The target is the ABC transporter Uup C-terminal domain-containing protein from Anaerolineae, possibly just one domain of it, and the starting design is an antibody Fv that lies against its helices.

Target sequence: MADKSSDSYDKVRLYRELVLKYEEIDAEIDALIMAVSGAPDKLSSTERDRYRELARRRDELQNEMRWLEQQLMGEDDPDKTE

Starting design: VH: QVQLQESGPGLVAPSQSLSITCTVSGFSLTDHDVNWVRQPPGKGLEWLGMIGYDGSTNYNSALKSRLSISKDNSKSQVFLKMNSLHTDDTARYYCARERLKHYNYWGQGTTLTVSS VL: DIVLTQSPASLSASVGETVTITCRASGNIILALAWYQQKQGKSPQLLVYSADFLADGVPSRFSGSGSGTQYSLKINSLQPEDFGSYYCQHGLNDIFTFGGGTKLEIK

The predicted pose of the binder on its target:
């Protein structure tokens, strides 16, 4: 088995990377929805396809982040090694 | 262009009930969670509760028996109801849009005064 | 429930100084910590999310750090517009708590 401390460090690093990707995708969704005053049903067919793709990617990231949160809650805090 | 705006009664007598409406624009309530936060005069921020994009709710445990949060996605409105008001409930009430466990947009708040 | 303890409760500093505000959590909050600035009469504004990511439009003199139960907000080279109140906040498991606040005043 890999060292638990090394594994936790890698998971924290991945989590932080996912936060940035999530924020980028959510910012793109915000821009798209703001153009139609917050009403997704007013999106064109092309815009709706883009919105659905972005929302799916956002959901995938959120699921991975939630999984990492659960793994990190089950492990010792890496900063406690003092 | 993301905006949240609270509206409420301003002044309410003790033991009555409060209803505050948060009207949102620039985003959909089916995409984002909304939280309620209050601030008594001269004091800090206190979380009241939240309603998720999916309609699920969580509440501050100390206030849970008196709080109810609901929403109408089609009207872009979130509702905060609080029963059995006390003078200690005097505060500025905010709604805020949540993203990844933080609030990136806040309403300007509405003041509630509970007084005889 | 996780309690956030902010320190100091009040801080006086001069323009140009560097200050650090701390937030201690009673349990591991897994980087789910945000910092807000509130100027008198205004709504809170997000400064930092997920412990150390700077919100859009926030000056680079602000920085967050920490993990586990210990978190800090650092403000380098204070400017007149930085005086006000600061709050930390966590949101783990869809339960949200604010720290008690830190009032930063001009010396």

Numbering runs sequentially along each chain, without an antibody numbering scheme. Heavy-chain R97 and R99 face the target's acidic patch of E23, D26 and D30, while heavy-chain D31 pairs with target R58. The light chain covers target R16, V19 and L20 and reaches L72 and M73. All structures and binding outcomes here come from computational prediction, not experiment.

## Light-chain D52N

Light-chain D52 forms a salt bridge with target R16. What happens without its charge?

Result: The mutant performs about the same in silico, so the starting design remains the baseline. N52 hydrogen-bonds to R16, suggesting that a neutral polar partner suffices.

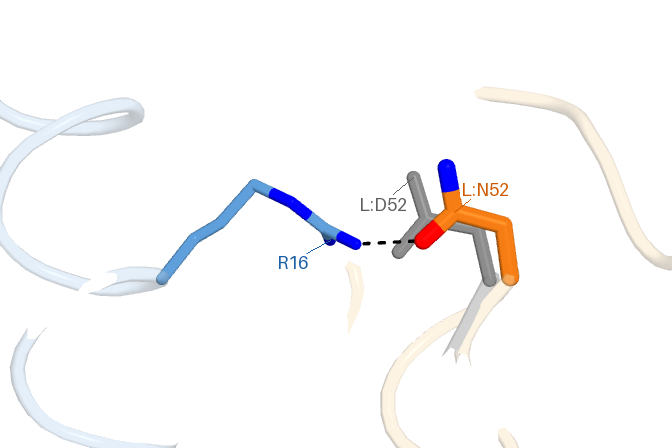
Light-chain D52N near target R16, with the old side chain gray, the new one orange and target residues blue. These views use one predicted model apiece and draw its polar contacts as dashes; some don't hold up in repeat predictions, and the text doesn't count them.

## Heavy-chain Y53R

Heavy-chain Y53 makes no lasting target contact. How does arginine fare here?

Result: The mutant is predicted to bind better and becomes the baseline. R53 forms a salt bridge with target D59 and hydrogen-bonds to Y22 and Q62. These gains apparently outweigh repulsion from nearby target R58.

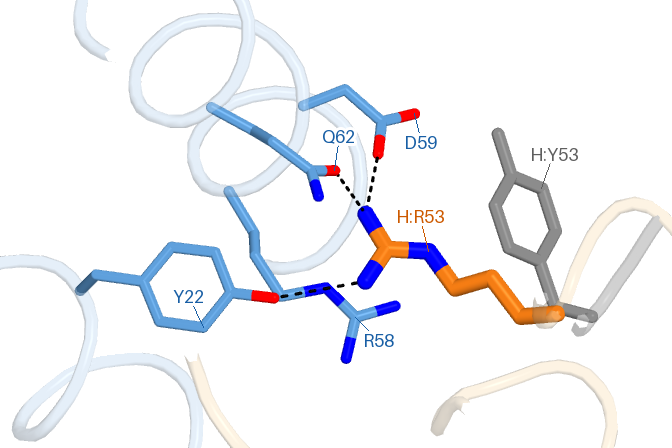
Heavy-chain Y53R with target Y22, R58, D59 and Q62.

## Heavy-chain R99W, light-chain I30M

Heavy-chain R99 forms salt bridges across the acidic patch, and light-chain I30 rests against target E69 and L72. What do tryptophan and methionine do in their places?

Result: The modelled interface deteriorates sharply, and both mutations are dropped. No reliable binding arrangement emerges. A bulky, uncharged ring may fit the acidic patch poorly, but the methionine could also contribute.

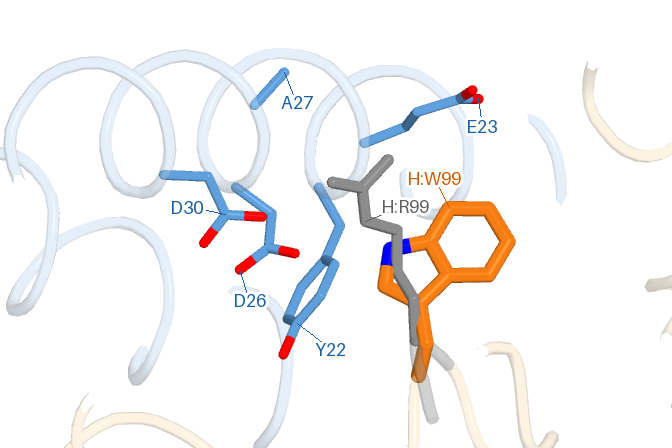
Heavy-chain R99W with target Y22, E23, D26, A27 and D30.

## Heavy-chain R53P and R97V, light-chain F53V

Heavy-chain R53 and R97 pair with target D59 and D30, while light-chain F53 covers target R16, V19 and L20. How do smaller, nonpolar replacements compare?

Result: This mutant badly underperforms in silico and is discarded. Its placement on the target is uncertain. Removing charge pairing and aromatic packing together is a plausible cause, though no single mutation can be blamed.

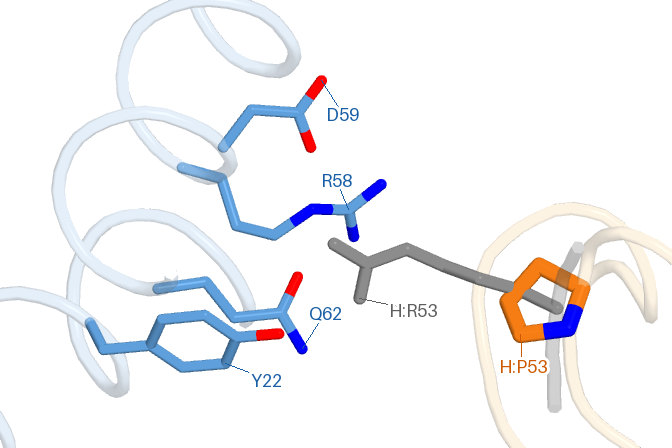
Heavy-chain R53P with target Y22, R58, D59 and Q62.

## Heavy-chain L100H, light-chain D94Y

Heavy-chain L100 nestles against target V19, Y22 and M65, while light-chain D94 has no stable contact. What comes of placing rings at both positions?

Result: The modelled interface improves, and both mutations join the baseline. H100 keeps the packing against Y22 and M65 and hydrogen-bonds to target Y15. Y94 lies against target R66 and hydrogen-bonds to it. Each ring combines packing with polar bonding, so either could account for the gain.

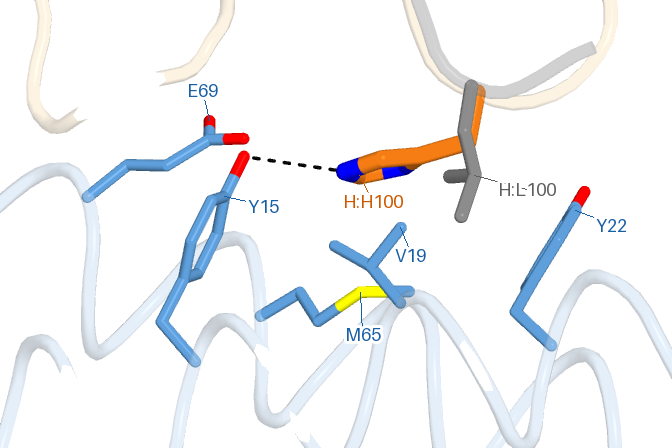
Heavy-chain L100H with target Y15, V19, Y22, M65 and E69.

## Heavy-chain H32Y, light-chain L33F and Y94N

Heavy-chain H32 touches target D26, light-chain L33 makes no regular contact, and light-chain Y94 engages target R66. How does changing all three play out?

Result: Predicted binding is worse, and the baseline stays. Y32 hydrogen-bonds to target D26 and D30, but neither F33 nor N94 holds a contact. Losing the R66 interaction may matter, as may the extra bulk at heavy-chain position 32.

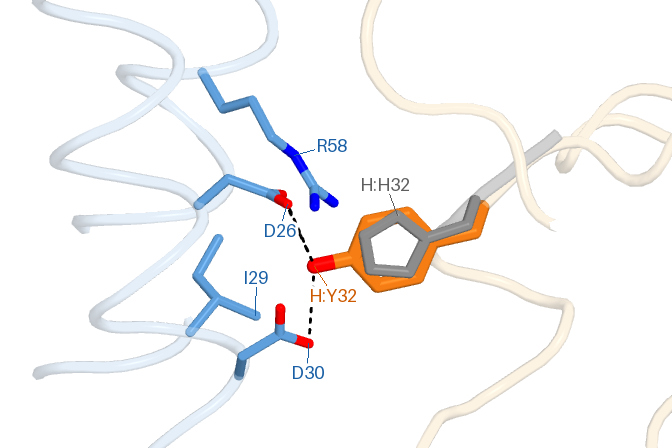
Heavy-chain H32Y with target D26, I29, D30 and R58.

## Heavy-chain R99G, light-chain N28Y

Heavy-chain R99 leans on target Y22 and bridges the acidic patch, while light-chain N28 has no settled contact. What follows from shrinking one and enlarging the other?

Result: The mutant roughly matches the baseline in silico and is not kept. G99 only grazes target Y22, E23 and D26, and Y28 brushes V12 and L72. A new hydrogen bond from the heavy-chain H100 backbone to target E23 may compensate. R99 seems less essential than its salt bridges suggest.

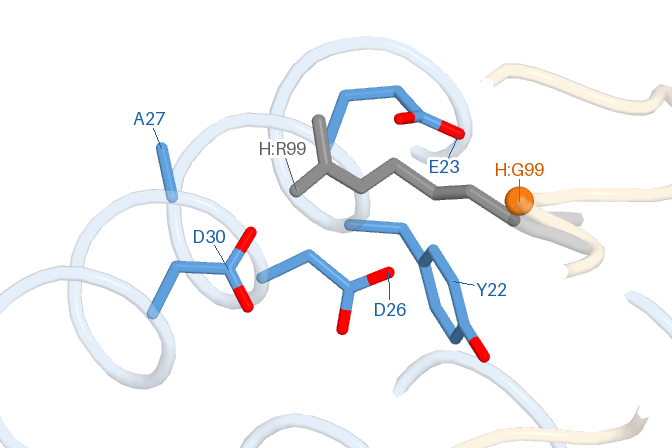
Heavy-chain R99G with target Y22, E23, D26, A27 and D30.

## Light-chain N93G

Light-chain N93 just skims target M73. Does its side chain matter?

Result: Predicted binding hardly changes, and N93 stays. Glycine gives up the contact, which probably contributes little.

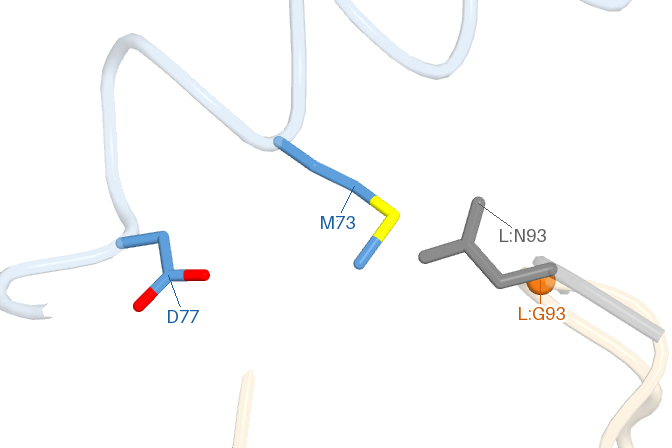
Light-chain N93G with target M73 and D77.

## Heavy-chain R97N

Heavy-chain R97 forms a salt bridge with target D30. Can asparagine stand in?

Result: The mutant underperforms in silico, so arginine remains. Short, neutral N97 makes no lasting target contact, and packing also lapses between heavy-chain V2 and target M34 and between light-chain Y94 and target R66. The salt bridge likely helps seat the whole Fv.

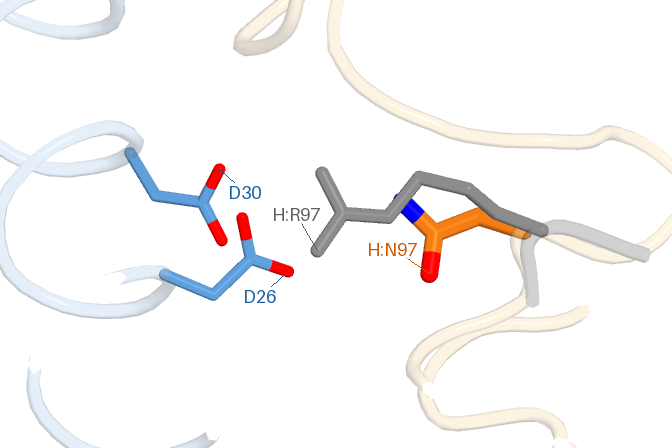
Heavy-chain R97N with target D26 and D30.

## Light-chain L92F

Light-chain L92 lies against target E69 and M73. What difference does an aromatic ring make?

Result: The modelled interface holds level, and leucine is retained. F92 touches only M73, so the larger hydrophobic group seems to add nothing useful.

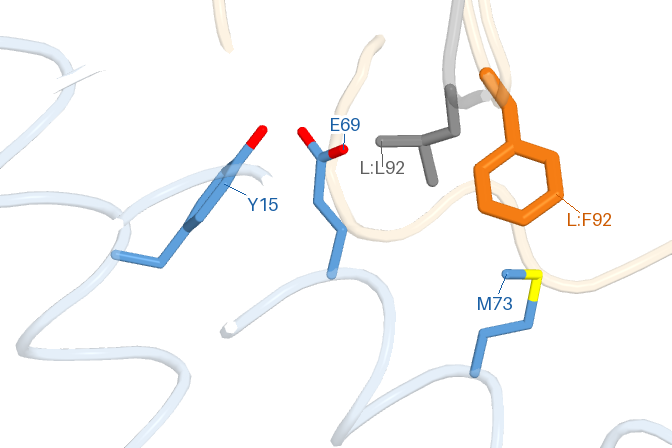
Light-chain L92F with target Y15, E69 and M73.

## Heavy-chain N58Q

Heavy-chain N58 has no consistent target contact. What does a longer amide do?

Result: The prediction is essentially unchanged, as is the baseline. Q58 also fails to engage the target, which likely explains the tie.

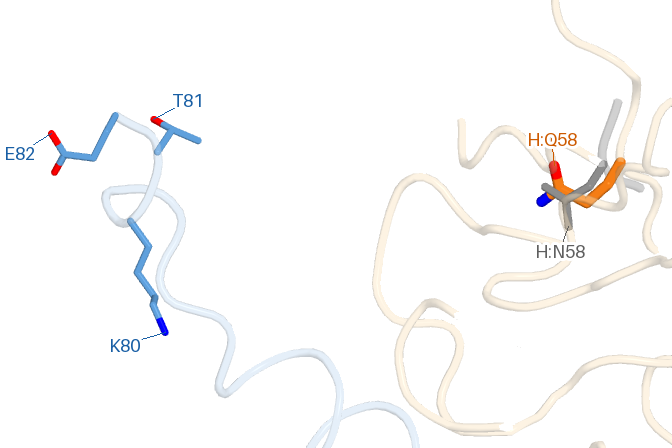
Heavy-chain N58Q with target K80, T81 and E82.

## Heavy-chain K101R, light-chain A32I and F53Y

Heavy-chain K101 grazes target E69, light-chain A32 holds no contact, and light-chain F53 covers target R16, V19 and L20. How do three somewhat larger side chains fare?

Result: The mutant outperforms the baseline in silico, and all three mutations carry forward. R101 forms a salt bridge with E69 despite nearby target R66, and I32 packs against E69 too. Y53 keeps the ring contacts and hydrogen-bonds to R16, including its backbone.

Elsewhere, heavy-chain H32 and light-chain N28 gain hydrogen bonds to target D30 and D76, respectively, while light-chain Y94 loses its bond to R66. This mutant alone cannot separate the contributions.

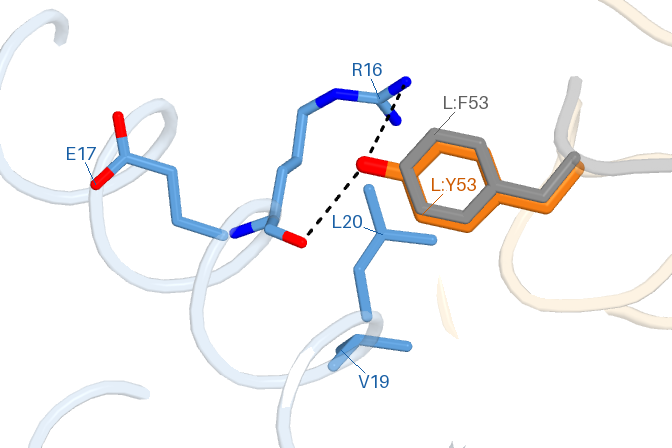
Light-chain F53Y with target R16, E17, V19 and L20.

## Heavy-chain H32W

Heavy-chain H32 hydrogen-bonds to target D30. How does tryptophan compare?

Result: The modelled interface deteriorates, and histidine stays. W32 presses against target D26, I29 and D30 without that hydrogen bond. Contacts with target M34 and D76 also lapse, hinting that the bulk shifts the Fv.

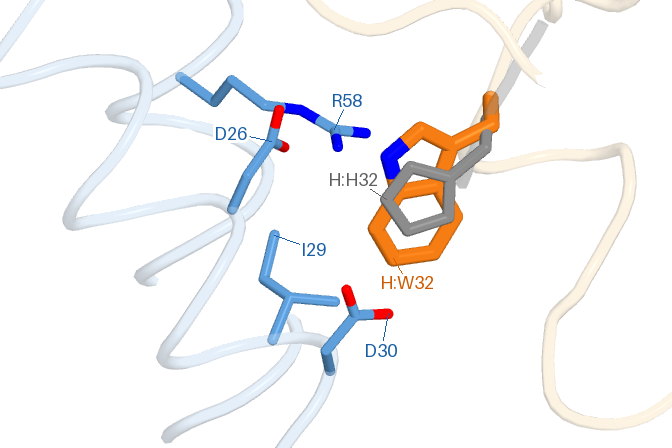
Heavy-chain H32W with target D26, I29, D30 and R58.

## Heavy-chain H32R, light-chain L31D

Heavy-chain H32 bonds to target D30, and light-chain L31 rests on target R16. What happens when each takes the charge opposite to its partner's?

Result: The mutant is predicted to bind worse and is set aside. R32 forms salt bridges with target D26 and D30, and D31 with R16. However, R32 sits near positively charged target R58, and hydrogen bonds from heavy-chain R53 to target Y22 and from light-chain Y53 to R16 are lost. Either mutation could be responsible, though every larger residue tried at heavy-chain position 32 accompanies a decline.

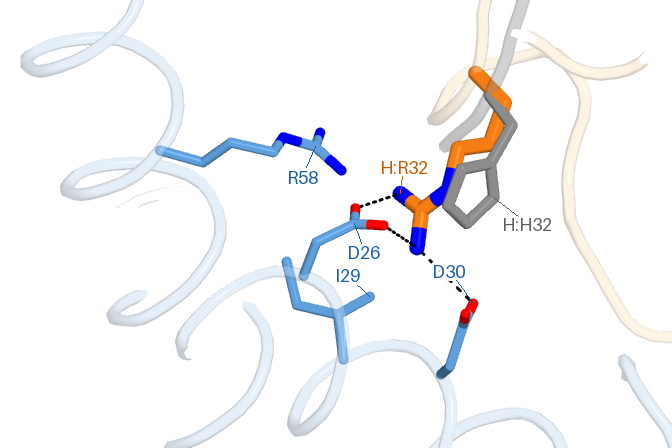
Heavy-chain H32R with target D26, I29, D30 and R58.

## Light-chain Y53Q

Light-chain Y53 hydrogen-bonds to target R16 and covers R16, V19 and L20. What does swapping its ring for an amide do?

Result: In silico the two are about even, and tyrosine remains. Q53 keeps only the L20 contact, so the contacts do not readily explain the tie.

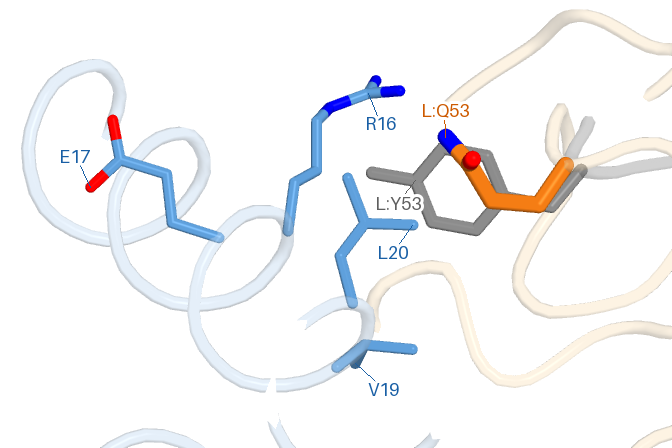
Light-chain Y53Q with target R16, E17, V19 and L20.

## Light-chain Y53F

Light-chain Y53 has both polar and packing contacts with target R16. What is the effect of removing just its hydroxyl?

Result: Predicted binding stays about level, leaving the baseline in place. F53 retains the packing against target R16, V19 and L20 without the hydrogen bonds. The earlier three-mutation gain therefore probably comes from heavy-chain K101R, light-chain A32I or both.

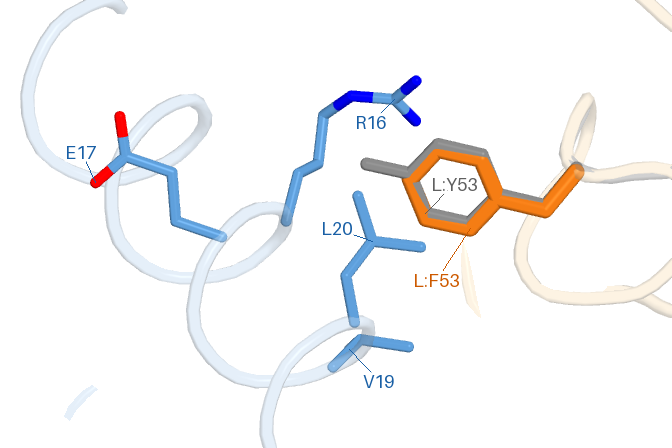
Light-chain Y53F with target R16, E17, V19 and L20.

## The final design

The best design carries heavy-chain Y53R, L100H and K101R with light-chain A32I, F53Y and D94Y. It is predicted to bind far better than the starting design, with moderate confidence in the modelled interface.

Final design: VH: QVQLQESGPGLVAPSQSLSITCTVSGFSLTDHDVNWVRQPPGKGLEWLGMIGRDGSTNYNSALKSRLSISKDNSKSQVFLKMNSLHTDDTARYYCARERHRHYNYWGQGTTLTVSS VL: DIVLTQSPASLSASVGETVTITCRASGNIILILAWYQQKQGKSPQLLVYSADYLADGVPSRFSGSGSGTQYSLKINSLQPEDFGSYYCQHGLNYIFTFGGGTKLEIK

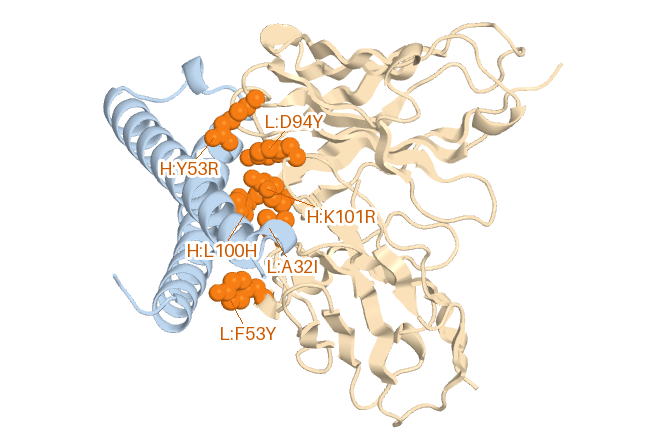
The whole final complex, with the target pale blue, the binder pale orange and side chains that differ from the start as orange spheres.

## What this target wants

The predictions favor long, positive side chains that reach the target's acids. The clearest cases are heavy-chain R53 at target D59 and heavy-chain R97 at target D30. Heavy-chain R101 and light-chain I32 around target E69 are favored as a pair, as are the polar rings of heavy-chain H100, by target Y15, Y22 and M65, and light-chain Y94, by target Q62 and R66.

The side facing target R16, V19 and L20 looks more forgiving: light-chain position 52 accepts aspartate or asparagine, and position 53 accepts tyrosine, phenylalanine or glutamine.

The predictions argue against replacing heavy-chain H32 with something larger, trading heavy-chain R97 for a short neutral residue, or removing several charged and aromatic contacts at once. Bulk at heavy-chain position 99 is also suspect, though it appears only alongside another mutation.